# Reshaping a Minibinder for a RelE/ParE Family Toxin

A tyrosine, the only aromatic residue in the binding site, sat on a strand beside a largely helical surface that mixed nonpolar side chains with positive charges. The target was a type II toxin-antitoxin system RelE/ParE family toxin from Blastopirellula.

Target sequence: MSRLRYSADAKTDLTNIAAHIAGDEPIAARRWLSKLREKCRFIASQPDIGDVREELGSDIRATALGRYVIYFRHRASGVEIVRILPGDCDPMYQQL

Starting minibinder, 85 residues: MLTLKQQLQFFLADAIKLSLDVDDDEVDVTKKVKDTIQYVLFLISAVDSSGGNPKIDKIILKLMKKEKKSFLKLKKKYKKKKRKR

Computed backbone of the complex, before any changes:
């Protein structure tokens, strides 16, 4: 199984989203964290999934998780999660 | 001034961030951080259930501070160990 890593920005994205959800409903935050981790493990096992987004950078791919989009790329050592952004966010200016 | 709930949300964010930083081979640290995350989520639920009762919120605040102290010790030990590597 390919290694799974999170960029510094992705860690910040993830923690901000989870903390925000927990403010509304802590059970939903736990469920979201579980779904996110499961999706990221799936990405690591099937790195060809998702849509190619070469305009955002070399090897960048994207796939949805509910109202969020996970941006990731292949590395020699495995898969790096680059950003986790709301689906209505424009990633062009987030510099991946 | 941060509310008790906001303080718990910041603590949650810090705990989640550490869980993402911890190396895969640190099984004990991973378990302790996961336990902290679940406990902080429980405390947030308790704030929601307290209805603003100041006696209940004071107890929740004490529990949060105790857990945060333990968490910061764990975080410091892990960061020190990581630097030696």
């Amino acid at each position: 199984m390919s290694r799974l890593r999170y960029s510094a920005d992705a860690k910040t994205d993830l923690t901000n989203i989870a903390a925000h959800i927990a403010g509304d409903e802590p059970i939903a935050a736990r469920r979201w964290l579980s779904k996110l981790r499961e999706k990221c493990r799936f990405i690591a096992s099937q790195p060809d999934i998702g849509d190619v987004r070469e305009e955002l950078g070399s090897d960048i791919r994207a796939t949805a998780l509910g109202r969020y989009v996970i941006y990731f790329r292949h590395r020699a050592s495995g898969v790096e999660i680059v950003r986790i952004l709301p689906g209505d966010c424009d990633p062009m200016y987030q510099q991946l | 001034m941060l509310t008790l709930k906001q303080q718990l949300q910041f603590f949650l964010a810090d705990a989640i961030k550490l869980s993402l930083d911890v190396d895969d081979d640190e099984v004990d640290v991973t378990k302790k951080v996961k336990d902290t995350i679940q406990y902080v989520l429980f405390l947030i639920s308790a704030v929601d259930s307290s209805g603003g009762n100041p006696k209940i919120d004071k107890i929740i605040l004490k529990l949060m501070k105790k857990e945060k102290k333990s968490f910061l010790k764990l975080k410091k030990k892990y960061k020190k160990k990581k630097r030696k590597r």

All structures and binding effects described here came from computation, not measurement.

Initially, the binder's first helix reached from target Gly23, touched by binder Lys5 and Gln9, to target Tyr6, Lys11 and Leu14, covered by binder Leu20. Its second helix rested against target Pro26. Each round made changes to the binder and compared the result with the parent sequence, the best design up to that point.

## Round 1

The model suggested that Asp23→Pro/Leu41→Phe enhanced recognition of the target. In the binder's second helix, Leu41 had rested against target Pro26 and Arg30, whereas the larger phenylalanine met Ala29, Arg30 and Leu33. Loop position 23 made no lasting contact either way. The ring plausibly covered this nonpolar patch better, although proline may also have helped by stiffening the loop. Both changes were kept.

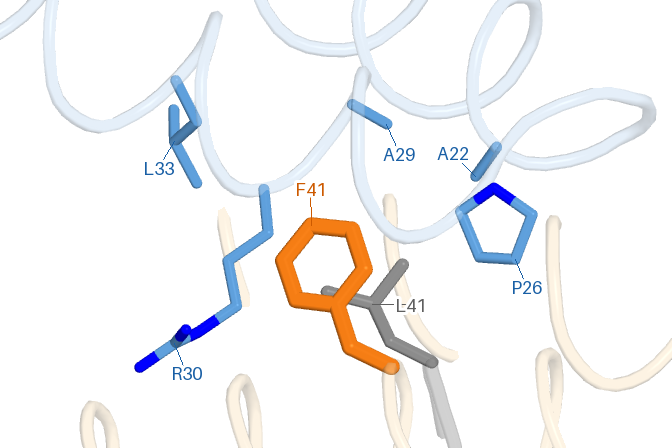
Leu41→Phe near target Ala29, Arg30 and Leu33, with the old side chain gray, the new one orange and target residues blue. In every panel, a dashed line is a polar contact in that particular model; the text goes by what most predictions agree on, which may be fewer bonds.

## Round 2

With Gln9→Leu/Asp24→Glu, the binder was predicted to bind far better. In its first helix, Leu9 gave up glutamine's hydrogen bond to the target Ala19 backbone and settled against Ala19, Ala22 and Gly23, small residues suited to a nonpolar partner. In the binder's loop, Glu24 formed a salt bridge with target Arg41, where the shorter aspartate had lacked a stable partner. Either could explain the gain, and both were carried forward.

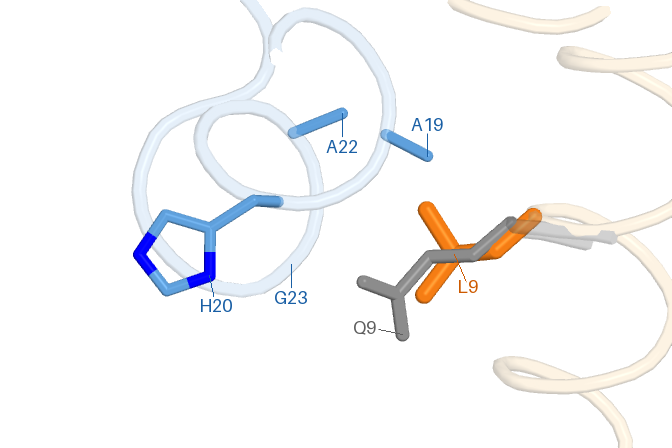
Gln9→Leu beside target Ala19, His20, Ala22 and Gly23.

## Round 3

Modeling suggested that Leu12→Asp/Ser45→Ala greatly loosened binding relative to the parent sequence. Binder Leu12 had only grazed target Ala22, as binder Ser45 had target Pro26. The variant could not be placed reliably and was dropped. Such light contacts did not explain the loss, though a charge replacing leucine might have disturbed the binder's own packing.

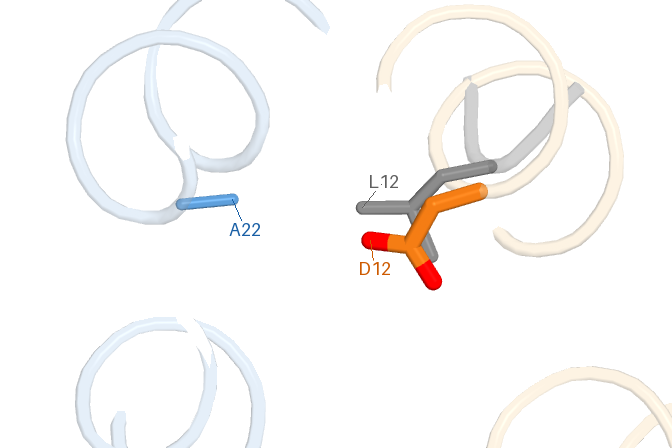
Leu12→Asp beside target Ala22.

## Round 4

For Ser19→Asp/Ile37→Tyr, the prediction was that binding went down. Binder position 19 traded a hydrogen bond with target Arg37, along with a backbone hydrogen bond, for a salt bridge. In the second helix, Tyr37 leaned on target Leu33, which isoleucine had scarcely reached. These seemingly favorable contacts left the decline unexplained, and the parent sequence stood.

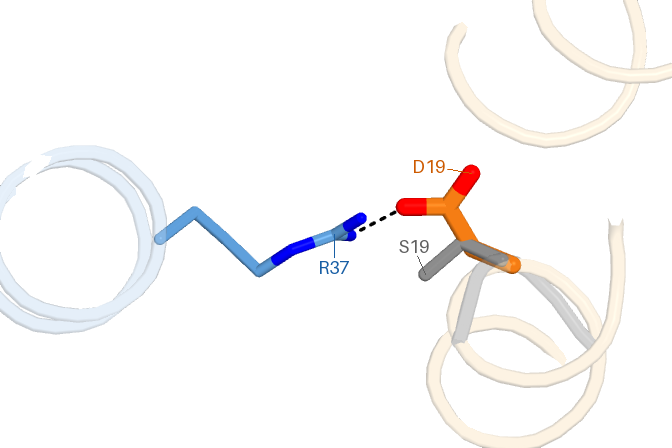
Ser19→Asp beside target Arg37.

## Round 5

Glu24→Lys/Ser45→Val probably left the binder holding the target much less tightly, according to the model, and was discarded. No dependable complex emerged. Binder Glu24 had paired with target Arg41, so reversing its charge may have turned attraction into repulsion. The branched valine, in the second helix near target Pro26, could also have contributed.

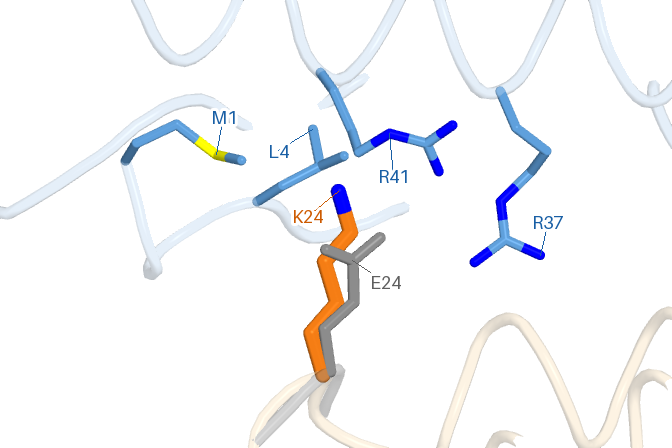
Glu24→Lys, overlaid on the parent's pose, near target Leu4, Arg37 and Arg41.

## Round 6

The binder with Lys5→Ser/Leu12→Ser was predicted to fall far short of the parent sequence, which was retained. Binder Lys5 had lain against target Gly23 and hydrogen-bonded to its backbone, while Leu12 had brushed target Ala22. The variant's placement was uncertain, but serine was perhaps too short for the first role or too polar for the second.

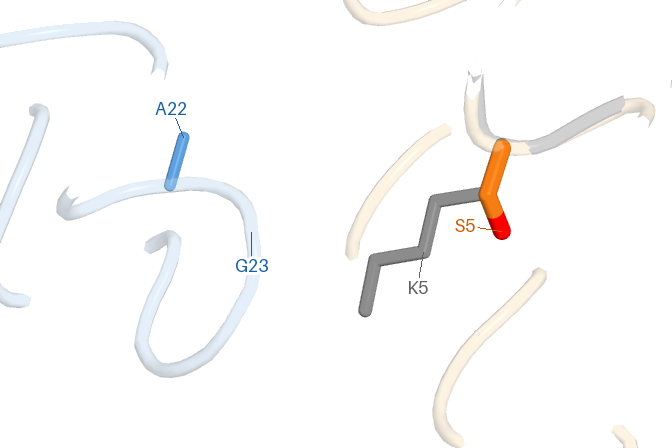
Lys5→Ser, overlaid on the parent's pose, near target Ala22 and Gly23.

## Round 7

The model suggested that Ile16→Gln/Leu20→Met severely hindered recognition, leaving no trustworthy bound arrangement. In the binder's first helix, Ile16 had contacted target Thr15 and Leu33, and Leu20 had nestled among target Tyr6, Lys11, Leu14 and Arg37. A polar amide and a more flexible methionine likely degraded this hydrophobic center, though their effects could not be separated. Neither was kept.

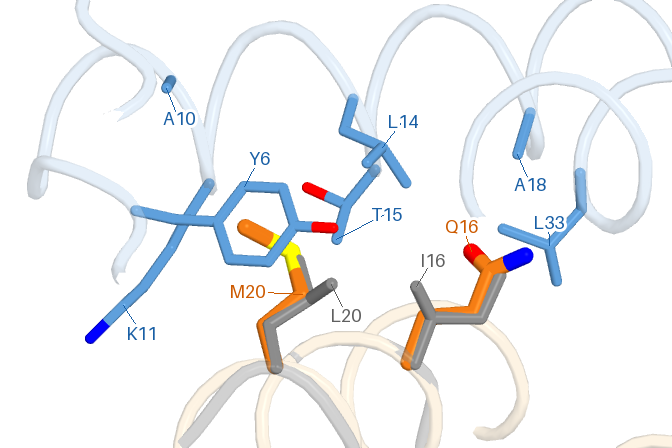
Ile16→Gln/Leu20→Met, overlaid on the parent's pose, among target Tyr6, Lys11, Leu14, Thr15 and Leu33.

## Round 8

Given Lys5→Leu/Ser19→Lys, the binder was expected to bind far worse. With no convincing complex, only the old contacts offered clues. A leucine side chain could not replace binder Lys5's hydrogen bond to target Gly23, and a lysine at position 19 may have repelled target Arg37, the serine's former partner. The pair was rejected.

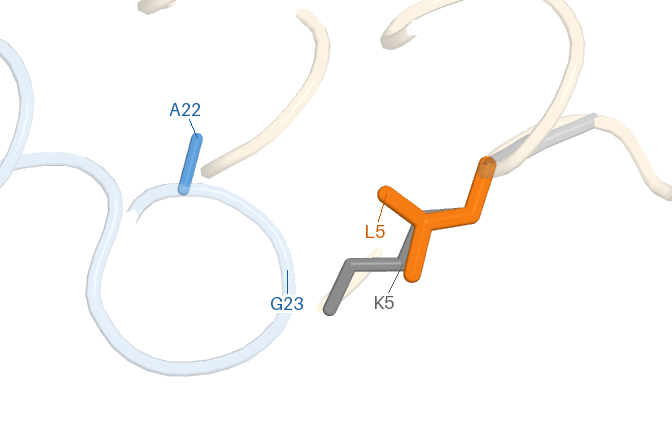
Lys5→Leu, overlaid on the parent's pose, near target Ala22 and Gly23.

## Round 9

The modeled complex suggested that Ala13→Lys/Thr30→Gln tightened binding. In the binder's first helix, Ala13 had hardly reached target Thr15, but lysine stretched along Thr15, Asn16 and Ala19 and hydrogen-bonded to Asn16. Its long hydrocarbon stem and polar tip appeared to suit this mixed surface. In the second helix, Gln30 made a glancing contact with target Arg37, which also gained a salt bridge from binder Glu24. Both changes entered the parent sequence.

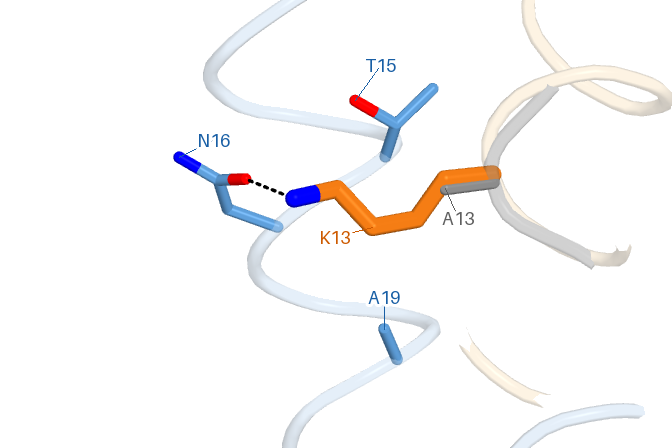
Ala13→Lys beside target Thr15, Asn16 and Ala19.

## Round 10

For Lys5→Gly/Phe41→Gly, predicted binding was sharply down, and the variant, which found no clear seat on the target, was dropped. Glycine removed both the lysine that reached target Gly23 and the ring that by now covered target Pro26, Ala29, Arg30 and Leu33. Its flexibility may also have destabilized the two binder helices.

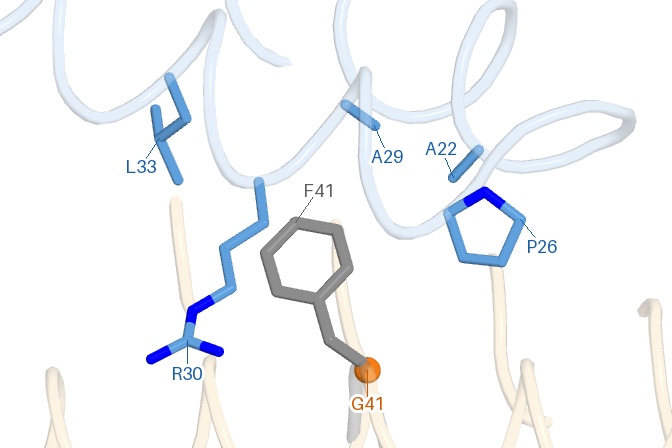
Phe41→Gly, overlaid on the parent's pose, near target Pro26, Ala29, Arg30 and Leu33.

## Round 11

Lys13→Tyr/Lys17→Met probably weakened binding greatly, as the computation yielded no reliable complex. Binder Lys13 had hydrogen-bonded to target Asn16, and Lys17, a helical turn away, had leaned on target Lys11. A rigid ring may have fitted poorly where flexible lysine lay, but methionine's share was unknown. The parent sequence stayed.

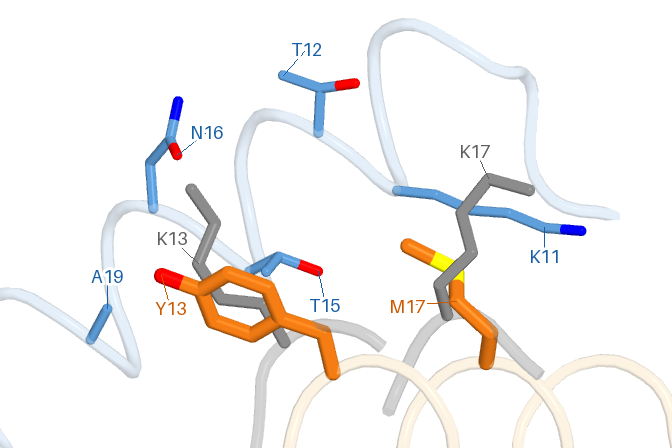
Lys13→Tyr/Lys17→Met near target Lys11, Thr12, Thr15, Asn16 and Ala19.

## Round 12

The binder with Leu9→Asn/Ser19→Glu roughly matched the parent sequence in predicted binding. Asn9 only skimmed target Ala19, Ala22 and Gly23, while Glu19 replaced serine's hydrogen bond to target Arg37 with a salt bridge. That arginine gained contact with binder Lys34 but lost binder Leu20 and Glu24. Gains and losses may have canceled, and neither change was adopted.

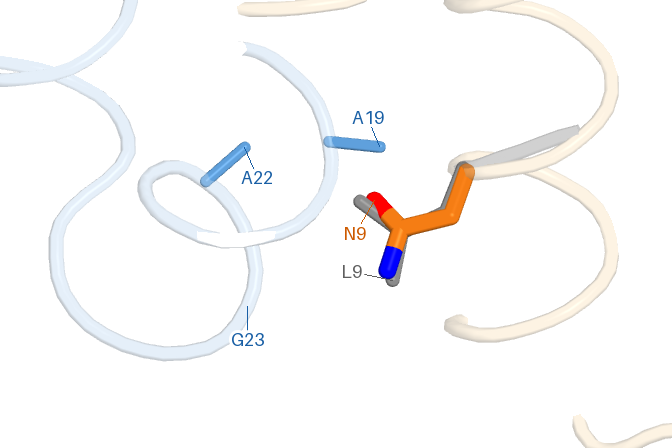
Leu9→Asn beside target Ala19, Ala22 and Gly23.

## Round 13

The model suggested that Lys5→Gln/Lys17→Asn had little effect on recognition. Binder Gln5 preserved the hydrogen bond to the target Gly23 backbone, implying that a long donor could serve without a charge. Binder Asn17 merely brushed target Lys11 and Thr15, so lysine's closer packing seemed dispensable here. The parent sequence was retained.

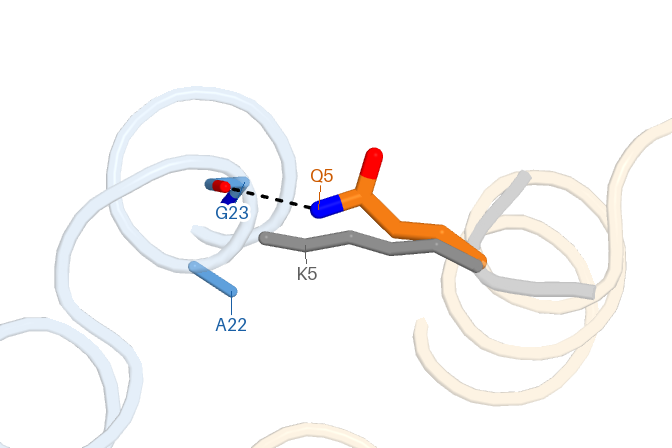
Lys5→Gln beside target Ala22 and Gly23.

## Round 14

With Gln38→Asp/Ser45→Ala, the binder was predicted to bind about equally well. In its second helix, Asp38 turned simple packing against target Arg30 into a salt bridge, and Ala45 sat more fully on target Pro26. However, binder Lys34 came close to the like-charged Arg30, possibly offsetting any benefit. The pair was not kept, but the tolerance of Ala45 pointed to Leu12→Asp as the likelier cause of the loss in round 3.

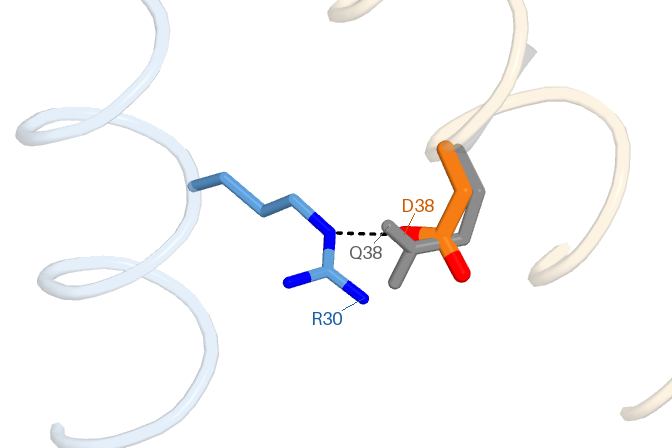
Gln38→Asp beside target Arg30.

## Round 15

For Thr3→Ser/Gln38→Asn, computed binding was essentially flat. Binder loop position 3 had no persistent target contact before or after. The shorter amide at position 38 hydrogen-bonded to target Arg30 instead of resting against it, apparently an even trade. Neither change went forward.

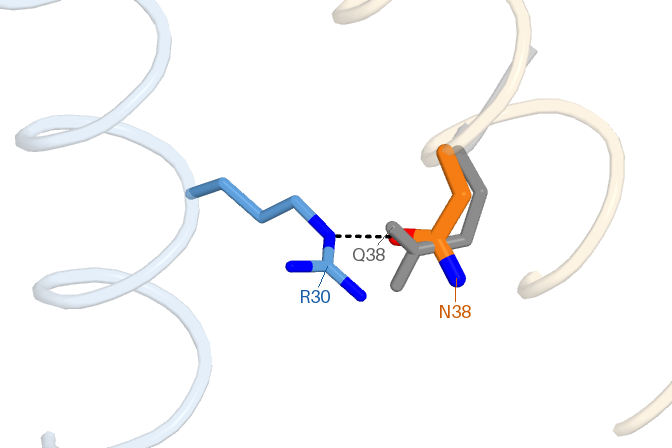
Gln38→Asn beside target Arg30.

## Round 16

Lys13→Leu/Phe41→Leu probably left binding far weaker, since modeling gave no credible placement, and the pair was discarded. Leucine at binder position 13 could not hydrogen-bond to target Asn16, and at 41 it offered less surface to the target patch around Ala29 and Leu33. Yet the starting design had docked with Leu41 and without Lys13, so lost contacts alone did not explain the size of the drop.

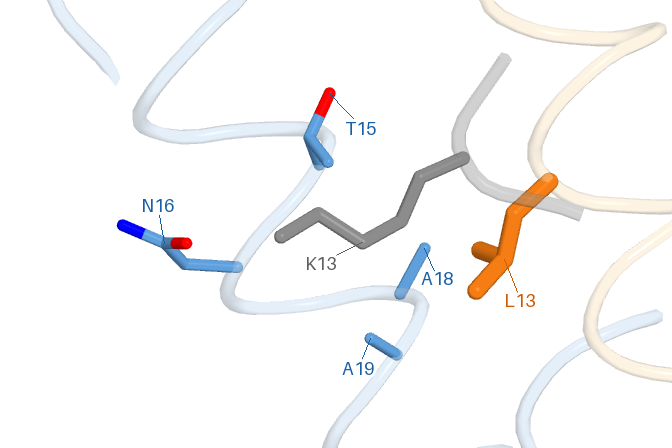
Lys13→Leu beside target Thr15, Asn16, Ala18 and Ala19.

## Round 17

The binder with Lys17→Arg/Thr30→His was predicted to perform about as well as the parent sequence. Arg17 still lay against target Lys11 and added hydrogen bonds to target Thr12 and the Ala8 backbone. His30, like glutamine, grazed target Arg37. Binder Glu24 meanwhile lost its salt bridge to that arginine, perhaps balancing the new bonds. The changes were set aside.

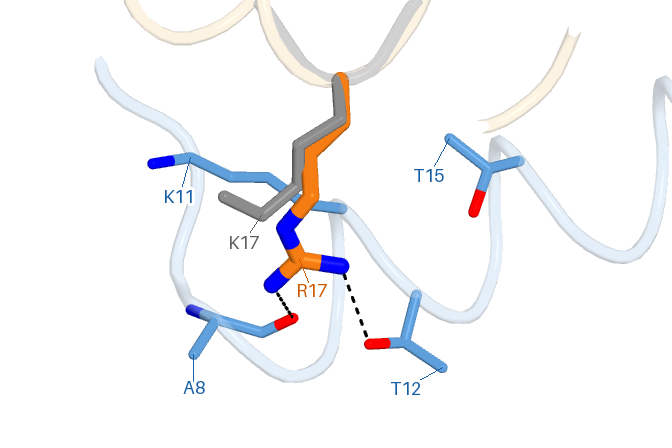
Lys17→Arg beside target Ala8, Lys11, Thr12 and Thr15.

## Round 18

The model suggested that Tyr39→Phe/Leu63→Lys left recognition about the same. These positions, in the binder's second and third helices, made no sustained target contact in either form, consistent with the neutral result. Neither change was kept.

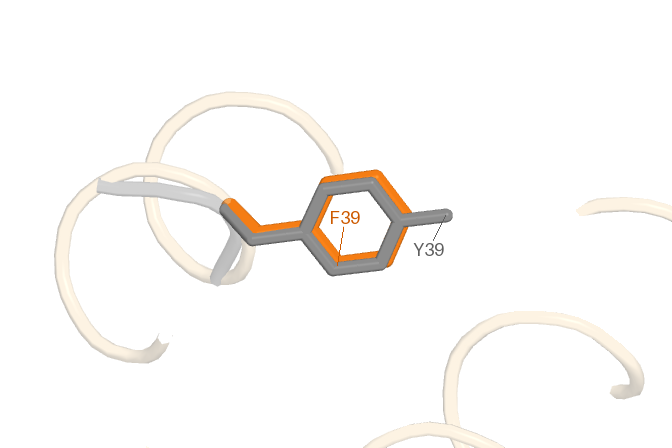
Tyr39→Phe, with no target residue near enough to be drawn.

## What the Target Wants from a Binder

The best design came from round 9 and combined Gln9→Leu/Ala13→Lys/Asp23→Pro/Asp24→Glu/Thr30→Gln/Leu41→Phe. It had a confidently modeled interface and was predicted to bind far better than the starting design.

Final sequence: MLTLKQQLLFFLKDAIKLSLDVPEDEVDVQKKVKDTIQYVFFLISAVDSSGGNPKIDKIILKLMKKEKKSFLKLKKKYKKKKRKR

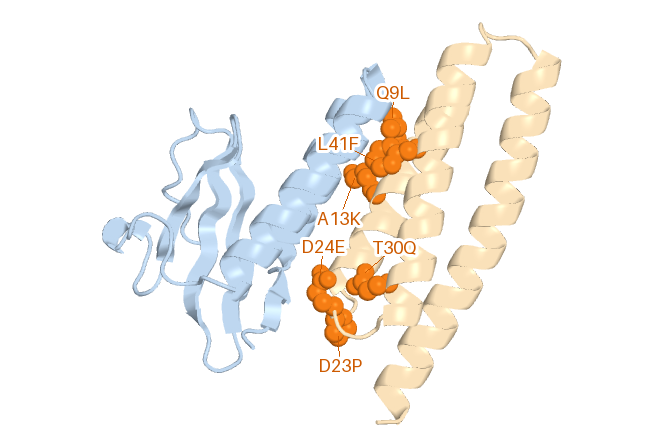
The final complex, with the target pale blue, the binder pale orange and side chains that differ from the start as orange spheres.

Because changes came in pairs, preferences at single positions remained inferences. The predictions favored a nonpolar center: binder Ile16 against target Thr15 and Leu33, Leu20 against target Tyr6 and Leu14, and an aromatic Phe41 over the target patch from Pro26 to Leu33, with binder Ile44 alongside. Leucine suited binder position 9, although asparagine was tolerated together with Glu19.

Around that center, they favored a long hydrogen-bond donor at binder position 5 for target Gly23, lysine at 13 for target Asn16, and acidic residues facing positive charges, with Asp21 meeting target Lys11 and Glu24 meeting target Arg37 and Arg41. Binder positions 17, 30 and 38 accepted other polar residues, and an added salt bridge did not guarantee improvement.

The predictions disfavored variants that put lysine at binder position 19 or 24 near the target's arginines, made Leu12 or Ile16 polar, shrank Phe41, removed the long donor at position 5, or replaced Lys13 with leucine or tyrosine.